# Fitting a helical minibinder to S-adenosylmethionine decarboxylase

A binder that lies across a β-sheet has to suit several kinds of chemistry at once. At this site on the S-adenosylmethionine decarboxylase proenzyme from Verrucomicrobiota, valines sit among histidines and small polar residues, with aromatic rings and charged groups nearby. The problem is to cover the greasy parts without stranding the polar ones.

The target sequence: MKTLGYHTLIELCGCDPERLKRVRDVRRWMLEAARLANGTVVRAVFHGFSPWGVSGVVVIAESHLTIHTWPEHGYAAVDVFSCSARLKQAAVREYLRAALGARRVTSLRLRRGPTDDAGPVRVPGPGSPKKPRRGTPRG

The starting design, an 85-residue minibinder: GESEENLKAFEKLIEAYKALVKEAEKKYKDDKRVTQQIAFQGIFALLEYADPLKVVDFIEEQFKKKDKLTPDEFFDEARKFLKSQ

Co-folded model of the target and the binder:
């Protein structure tokens, strides 16, 4: 069984609330994050909630990125789903950390698909190769 | 994956989002934006079960309805969308 894709959940905490409010700003940063990750944007849709808060999705050729912001909590949830390991997900994480002014960033990577090893994947440190197949305890 | 398996998995996920909406209603009872935003997070999960371009078109249409539908009605629309795929 092969993994159909990787889902990386990125929690951006302690963000600058003002950077989380406006659709124009969040859209611009999400599009740039996609470009930096070596993605070619196919479609993007963003929505601003009243009085604030942004939800959006960027579709790229082999992947998509989503964001939901809660300015009142200084918090943004970013999802990165990729059918390819070649998408530079670390570039998304680091760029958005700086763009949103996050004080803390955590992430969790999940394997997705009809496979016994679907579920959480420990994020490896630099220079630590991992076998592609893994068991699925969460946490 | 198989269409019926996708629908079953999506239904299970929607049950979890419905529970989150109920908890948010208790905690943020005068702020309907919070429950609406949680519903849209649940709808965004369709990106894992169907063609992303078709899902984005569906999501864009739901954004036009944001003040007219309840979270449960948005989840019903998402279920109908997935069944039609």
């Amino acid at each position: 069984m092969k993994t159909l894709g990787y889902h990386t959940l990125i929690e951006l905490c302690g963000c600058d609330p003002e950077r989380l409010k406006r659709v124009r700003d969040v859209r611009r940063w999400m599009l740039e994050a996609a470009r930096l990750a070596n993605g070619t944007v196919v479609r993007a849709v963003f929505h601003g909630f009243s009085p604030w808060g942004v939800s959006g999705v960027v579709v790229i050729a082999e992947s998509h990125l989503t964001i939901h912001t809660w300015p009142e909590h200084g918090y943004a949830a970013v999802d990165v789903f990729s059918c390819s390991a070649r998408l530079k997900q670390a570039a998304v994480r680091e760029y958005l950390r700086a763009a949103l002014g996050a004080r803390r960033v955590t992430s969790l990577r999940l394997r997705r698909g009809p496979t016994d090893d679907a579920g959480p994947v420990r994020v490896p440190g630099p220079g630590s190769p991992k076998k592609p197949r893994r068991g699925t305890p969460r946490g | 994956g198989e269409s019926e398996e996708n629908l079953k998995a999506f239904e299970k996920l929607i049950e979890a989002y419905k529970a989150l909406v109920k908890e948010a209603e208790k905690k943020y009872k005068d702020d309907k934006r919070v429950t609406q935003q949680i519903a849209f997070q649940g709808i965004f999960a369709l990106l894992e079960y169907a063609d992303p371009l078709k899902v984005v078109d569906f999501i864009e249409e739901q954004f036009k309805k944001k003040d007219k539908l309840t979270p449960d009605e948005f989840f019903d629309e998402a279920r109908k969308f997935l069944k039609s795929q």

The starting design met the target mainly through its second and third helices. Each trial made one mutation in the current lead and was compared with that lead. All structures and outcomes here are a model's predictions, plausible but not verified by measurement.

## Trial 1: R33→M

Under R33→M, the interface was predicted to become weaker. The binder's R33, on helix 2, had rested against the target's F49 and W52 and formed a salt bridge with its E72. Methionine gave up those contacts and touched the target's W70 instead. Arginine can lie along aromatic rings while pairing its charged tip with an acid, and a purely hydrophobic side chain probably could not replace that combination. The starting design remained the lead.

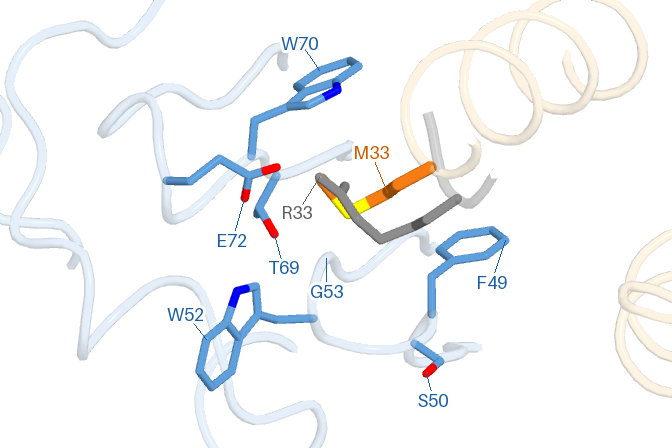
The R33→M mutation, with the old side chain in gray, the new one in orange, and target residues including F49, W52, W70 and E72 in blue. Here and below, any dashes link polar atoms that lie close in one sampled model; the description keeps to bonds found in a majority of the models.

## Trial 2: Y49→F

With Y49→F applied, binding was presumably maintained. Neither ring made a steady target contact from this helix 2 position, so the lost hydroxyl apparently mattered little. The binder moved, bringing its R33 against the target's S50 and taking its D31 away from the target's like-charged E72, but with no clear net benefit. The mutation was not kept.

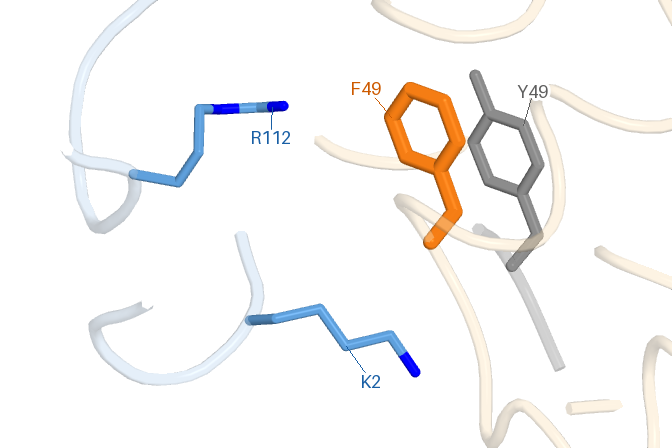
The Y49→F mutation with target residues K2 and R112.

## Trial 3: Q41→K

With Q41→K installed, the design was predicted to be a roughly equivalent binder. On helix 2, lysine preserved the glutamine's contact with the target's H68 and added a salt bridge to its D79. A new ion pair need not be a gain: the cost of shedding water and restraining a flexible side chain may have cancelled the attraction. The lead was unchanged.

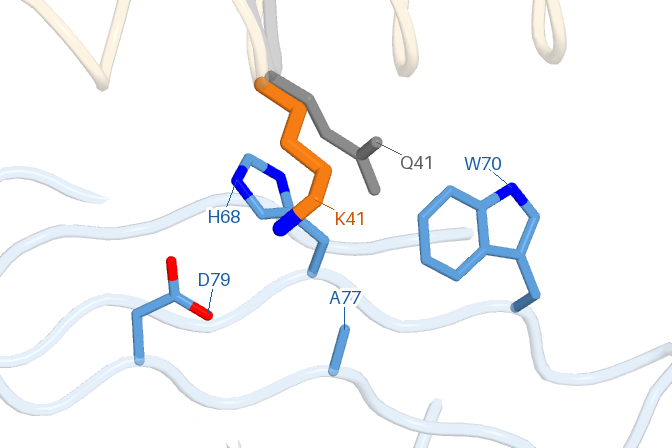
The Q41→K mutation with target residues H68, W70, A77 and D79.

## Trial 4: Q36→G

The computed verdict on Q36→G was that it destabilized binding. The binder's Q36, on helix 2, had leaned against the target's F49. Glycine left no side chain to do so, and the binder changed position. Both the lost cover for that ring and glycine's tendency to loosen helices could have contributed. Glutamine stayed.

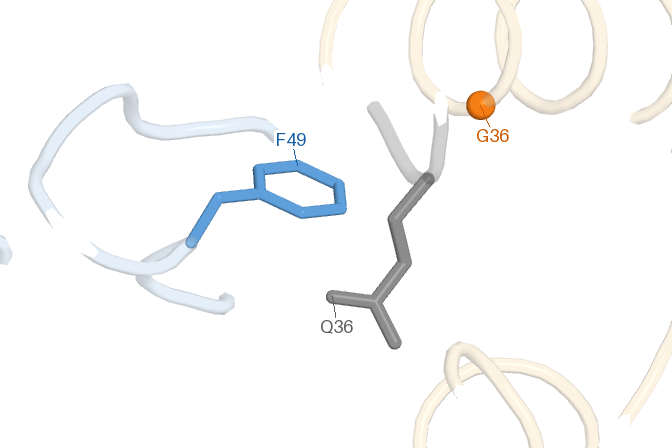
The Q36→G mutation with target residue F49.

## Trial 5: E48→R

The model's guess was that E48→R weakened binding. The binder's E48, on helix 2, had formed a hydrogen bond with the target's H7 and a salt bridge with its R112. Arginine found no steady partner, and the binder settled differently. Reversing the charge likely turned an attraction to R112 into a repulsion. The mutation was discarded.

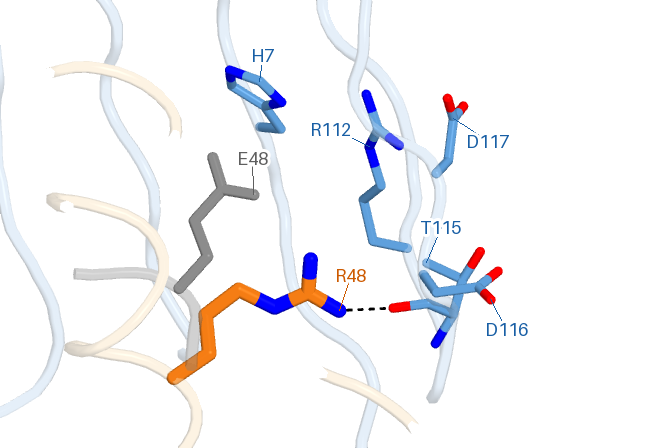
The E48→R mutation with target residues H7, R112, T115, D116 and D117.

## Trial 6: L20→K

The L20→K substitution enhanced predicted affinity for the target. The leucine, on helix 1, had made no lasting target contact, whereas lysine lay against V123 in the target's C-terminal stretch. As the complex rearranged, the binder's Y17 also met V123, and its L13 and A16 reached the target's V121.

The gain seemed to come from bringing helix 1 into the interface. Lysine made no salt bridge, but its long hydrocarbon stem can cover a valine while its tip stays in water. This variant became the current lead.

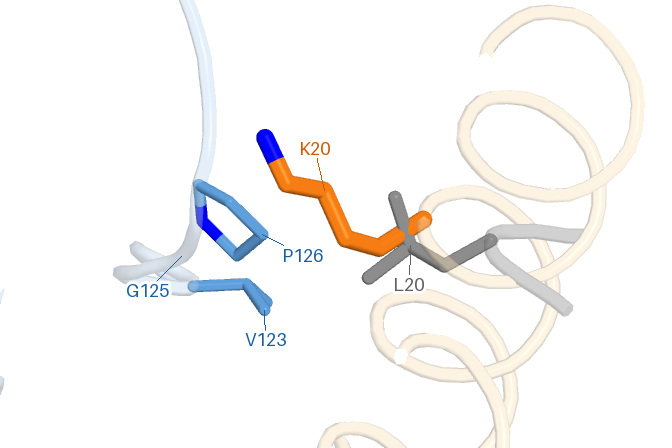
The L20→K mutation with target residues V123, G125 and P126.

## Trial 7: Q41→E

Under Q41→E, the interface was predicted to become much stronger. In the current lead, the binder's Q41 touched the target's H68 and W70. Glutamate kept the H68 contact and formed a hydrogen bond with W70, whose indole NH suits a carboxylate partner. The binder shifted, and its R33 and I38 both came against W70, with R33 also reaching the target's P51.

The hydrogen bond plausibly helped seat helix 2 around the tryptophan. Lysine, tried here on the starting design, could not have accepted such a bond. Meanwhile, the binder's L13, A16 and Y17 lost their contacts with the target's V121 and V123, suggesting that this patch was dispensable. The design carrying both L20→K and Q41→E became the current lead.

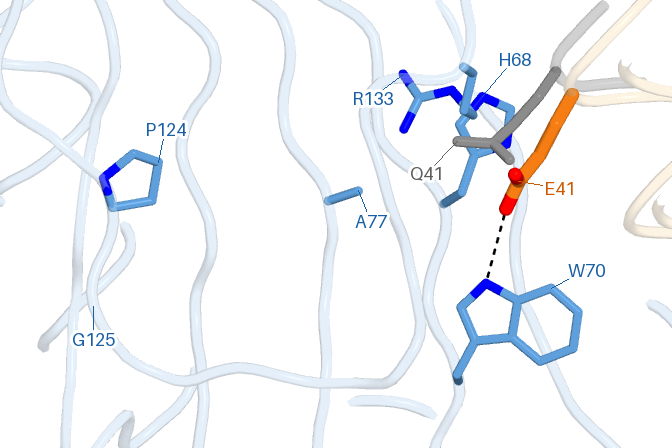
The Q41→E mutation with target residues including H68, W70 and A77.

## Trial 8: P52→G

With P52→G applied, binding was presumably reduced, and by a wide margin. The binder's P52, at the start of helix 3, had sat against the target's V59, which glycine only grazed. The binder moved and its V56 reached V59, but that did not compensate. Proline probably supplied both a compact hydrophobic surface and a rigid start to the helix. It was retained.

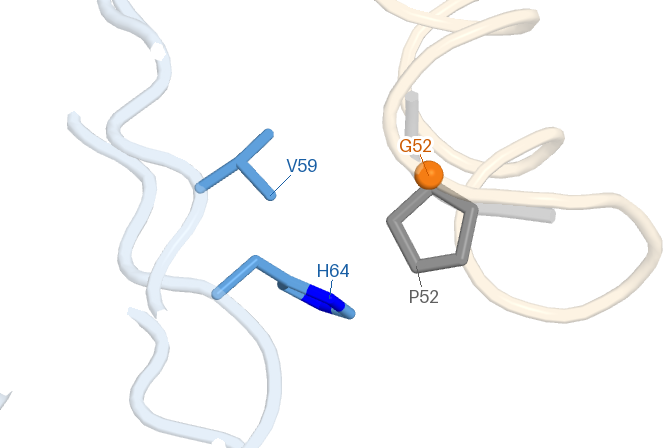
The P52→G mutation with target residues V59 and H64.

## Trial 9: A16→E

With A16→E installed, the design was expected to bind about as well as the lead. Neither residue held a steady target contact from this helix 1 position, so the new acid had no lasting partner. The binder's V56 picked up a contact with the target's V59, to no evident effect. The mutation was not kept.

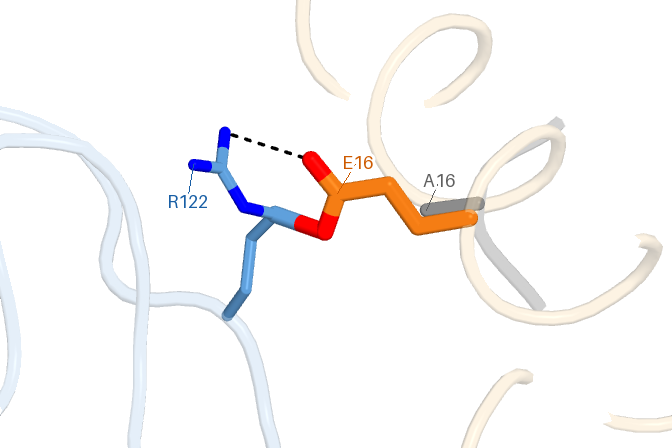
The A16→E mutation with target residue R122.

## Trial 10: N6→T

The predicted verdict on N6→T was neutral for binding. This exchange of small polar residues early in helix 1 altered the binder's placement, but neither side chain engaged the target consistently. The lead stood.

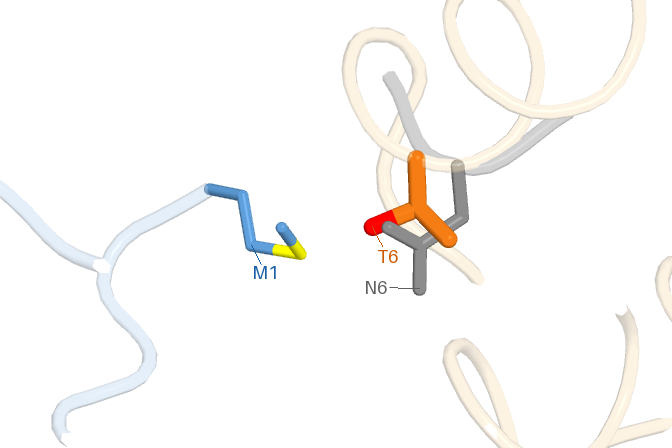
The N6→T mutation with target residue M1.

## Trial 11: Y28→Q

By the model's estimate, Y28→Q left binding essentially unchanged. The binder's Y28, in the loop before helix 2, had only brushed the target's H73. Glutamine lost that touch, while a change in position brought the binder's R33 against the target's W52. The tyrosine had probably contributed little to the interface, and the lead stayed as it was.

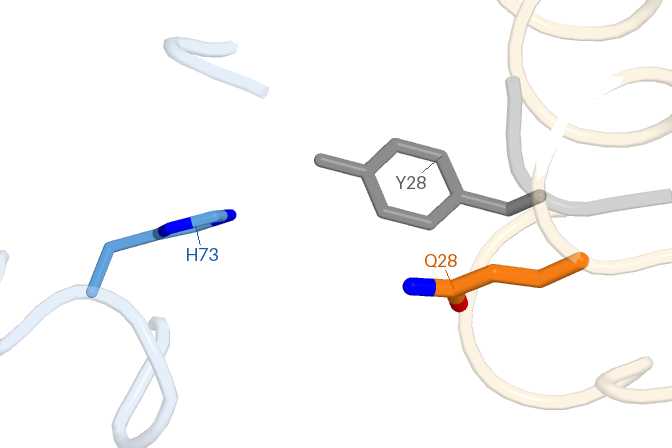
The Y28→Q mutation with target residue H73.

## Trial 12: E2→F

The E2→F substitution was neutral with respect to predicted affinity. The binder's orientation changed, but phenylalanine at the start of helix 1 found no steady target contact, just as glutamate had found none. A hydrophobic ring generally helps only when it has a surface to cover. It was not adopted.

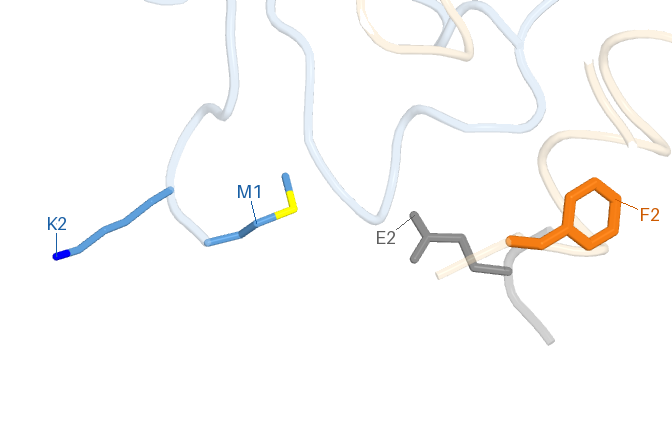
The E2→F mutation with target residues M1 and K2.

## Trial 13: Y49→F

Under Y49→F, now tried on the lead carrying K20 and E41, the predicted interface became neither stronger nor weaker. Again the binder moved, and again neither ring had a regular partner on the target. The hydroxyl thus appeared unimportant in both backgrounds, and tyrosine stayed.

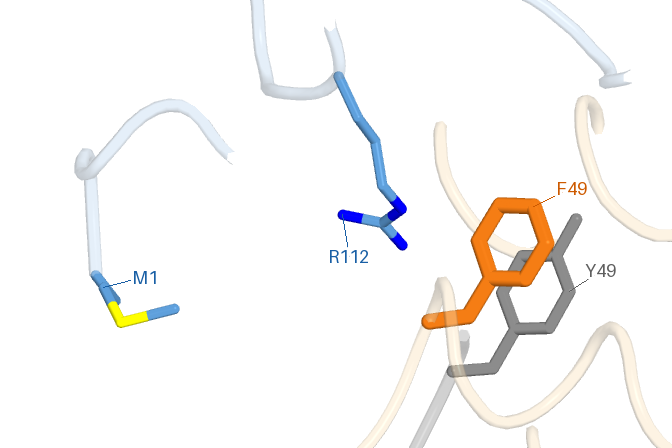
The Y49→F mutation with target residues M1 and R112.

## Trial 14: L47→H

With L47→H applied, predicted binding was sharply reduced. The binder's L47, on helix 2, had nestled against the target's V57 and H64. With histidine there, the model could not place the binder reliably, so no new contacts could be assigned. A flat, polar ring was probably a poor substitute for a branched hydrocarbon beside the valine. Leucine was retained.

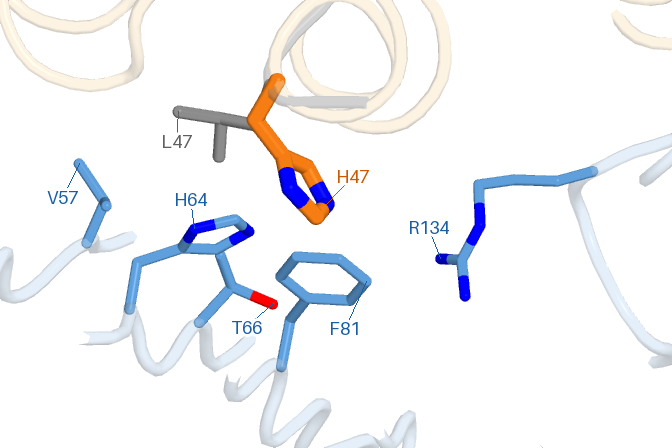
The L47→H variant laid onto the earlier design's pose, with target residues including V57, H64 and T66.

## Trial 15: E48→D

With E48→D installed, the design was predicted to be a comparable binder. In the current lead, the binder's E48 formed a salt bridge with the target's R112. The shorter aspartate traded it for a hydrogen bond to the target's H7 as the binder adjusted. Together with the arginine trial, this suggested that the position suits an acid that can reach either partner. Glutamate stayed.

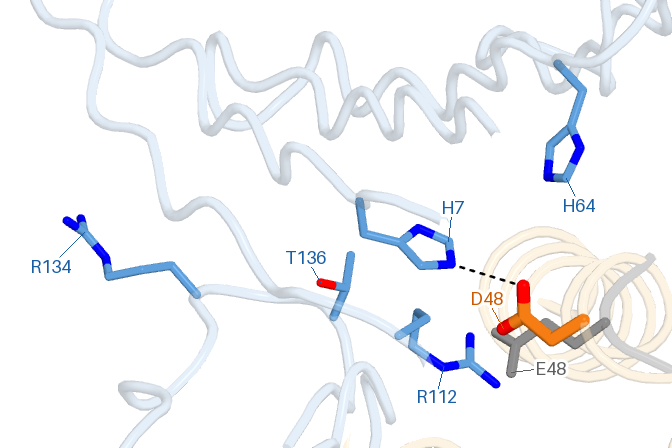
The E48→D mutation with target residues including H7, H64 and R112.

## Trial 16: I38→L

For I38→L, the computed verdict was neutral for binding. Both isomers lay against the target's W70 from helix 2, so this contact seemed indifferent to where the hydrocarbon branched. The lead was unchanged.

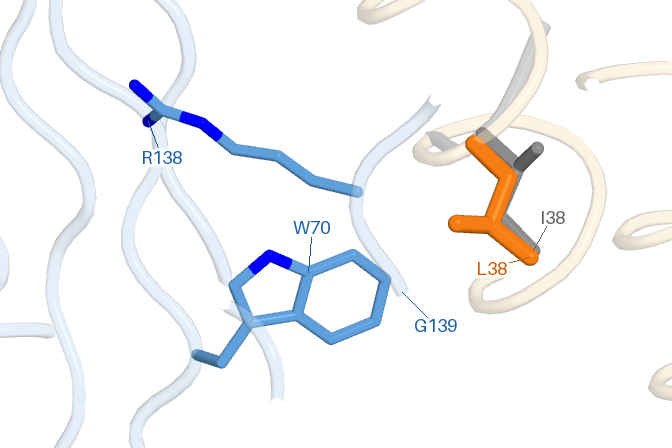
The I38→L mutation with target residues W70, R138 and G139.

## Trial 17: D57→E

The model suggested that D57→E left binding about the same. The binder's D57, on helix 3, had formed a salt bridge with the target's R43, whereas the longer glutamate made only glancing contact once the binder had shifted. The binder's E60 also paired with R43, which may explain why the loss cost so little. Aspartate was kept.

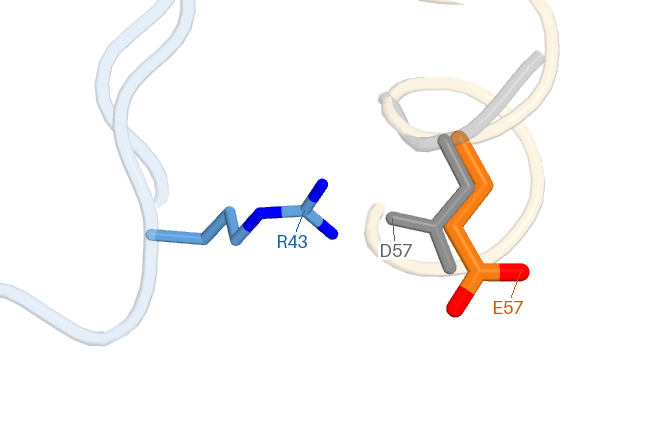
The D57→E mutation with target residue R43.

## Trial 18: F44→Y

The F44→Y substitution greatly reduced predicted affinity. The binder's F44, on helix 2, had covered the target's S55, G56, V57, T66 and H68. Tyrosine formed a hydrogen bond with S55 and still touched V57 and T66, but lost G56 and H68.

The changes spread along the helix. The binder's V34 and I38 parted from the target's W70, and its E41 lost the hydrogen bond to that ring. A new contact between the binder's F63 and the target's F46 did not make up for this. Accommodating the hydroxyl likely displaced helix 2, so the mutation was discarded.

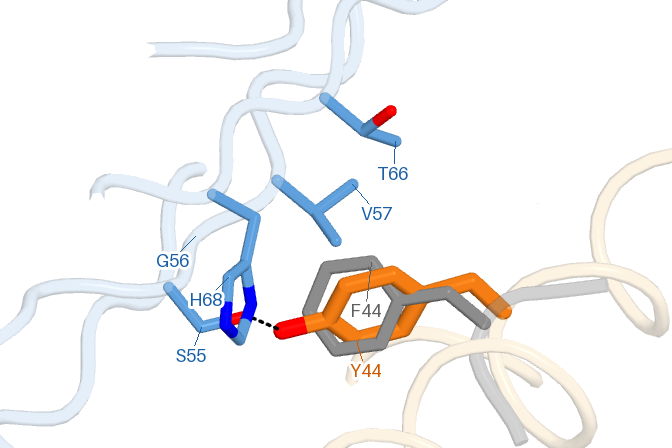
The F44→Y mutation with target residues S55, G56, V57, T66 and H68.

## The final design

The best design overall carried L20→K and Q41→E. It was predicted to bind far better than the starting design, with a confidently modelled interface. Its K20 no longer made a steady target contact, so the contacts did not explain what, if anything, that lysine still contributed.

The final sequence: GESEENLKAFEKLIEAYKAKVKEAEKKYKDDKRVTQQIAFEGIFALLEYADPLKVVDFIEEQFKKKDKLTPDEFFDEARKFLKSQ

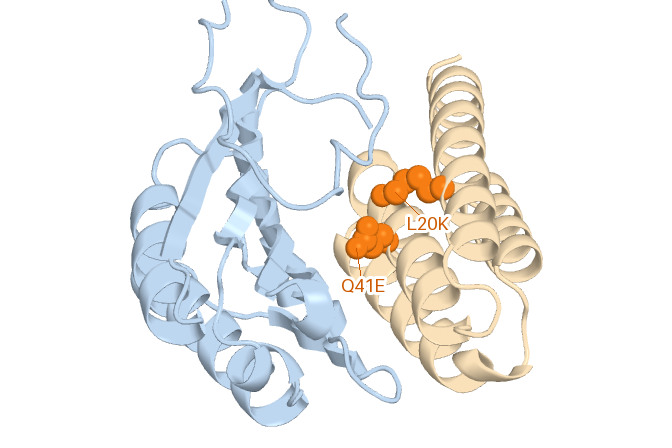
The whole final complex, with the target in pale blue, the binder in pale orange, and the side chains that differ from the start as orange spheres.

## What this target wants

The predictions favored a hydrophobic center on the target's sheet: the binder's F44 over the patch from S55 to H68, its L47 against V57 and H64, and its P52 against V59. The binder's L53, V56 and F63 extended that cover over the target's V42, V45 and H47, though they were never varied.

Around the target's W70, the model preferred glutamate at binder position 41 to accept a hydrogen bond, and accepted either isoleucine or leucine at 38. It favored the binder's R33 between the target's aromatic rings and E72, and its Q36 against the target's F49. Binder position 48 suited an acid facing the target's H7 and R112, while the binder's D57 and E60 met the target's R43.

The predictions argued against polar groups at binder positions 44 and 47, glycine at 36 or 52, methionine at 33, and a positive charge at 48. A new salt bridge or hydrogen bond was not enough in itself. The model favored polar contacts that fitted in while leaving the hydrophobic center seated.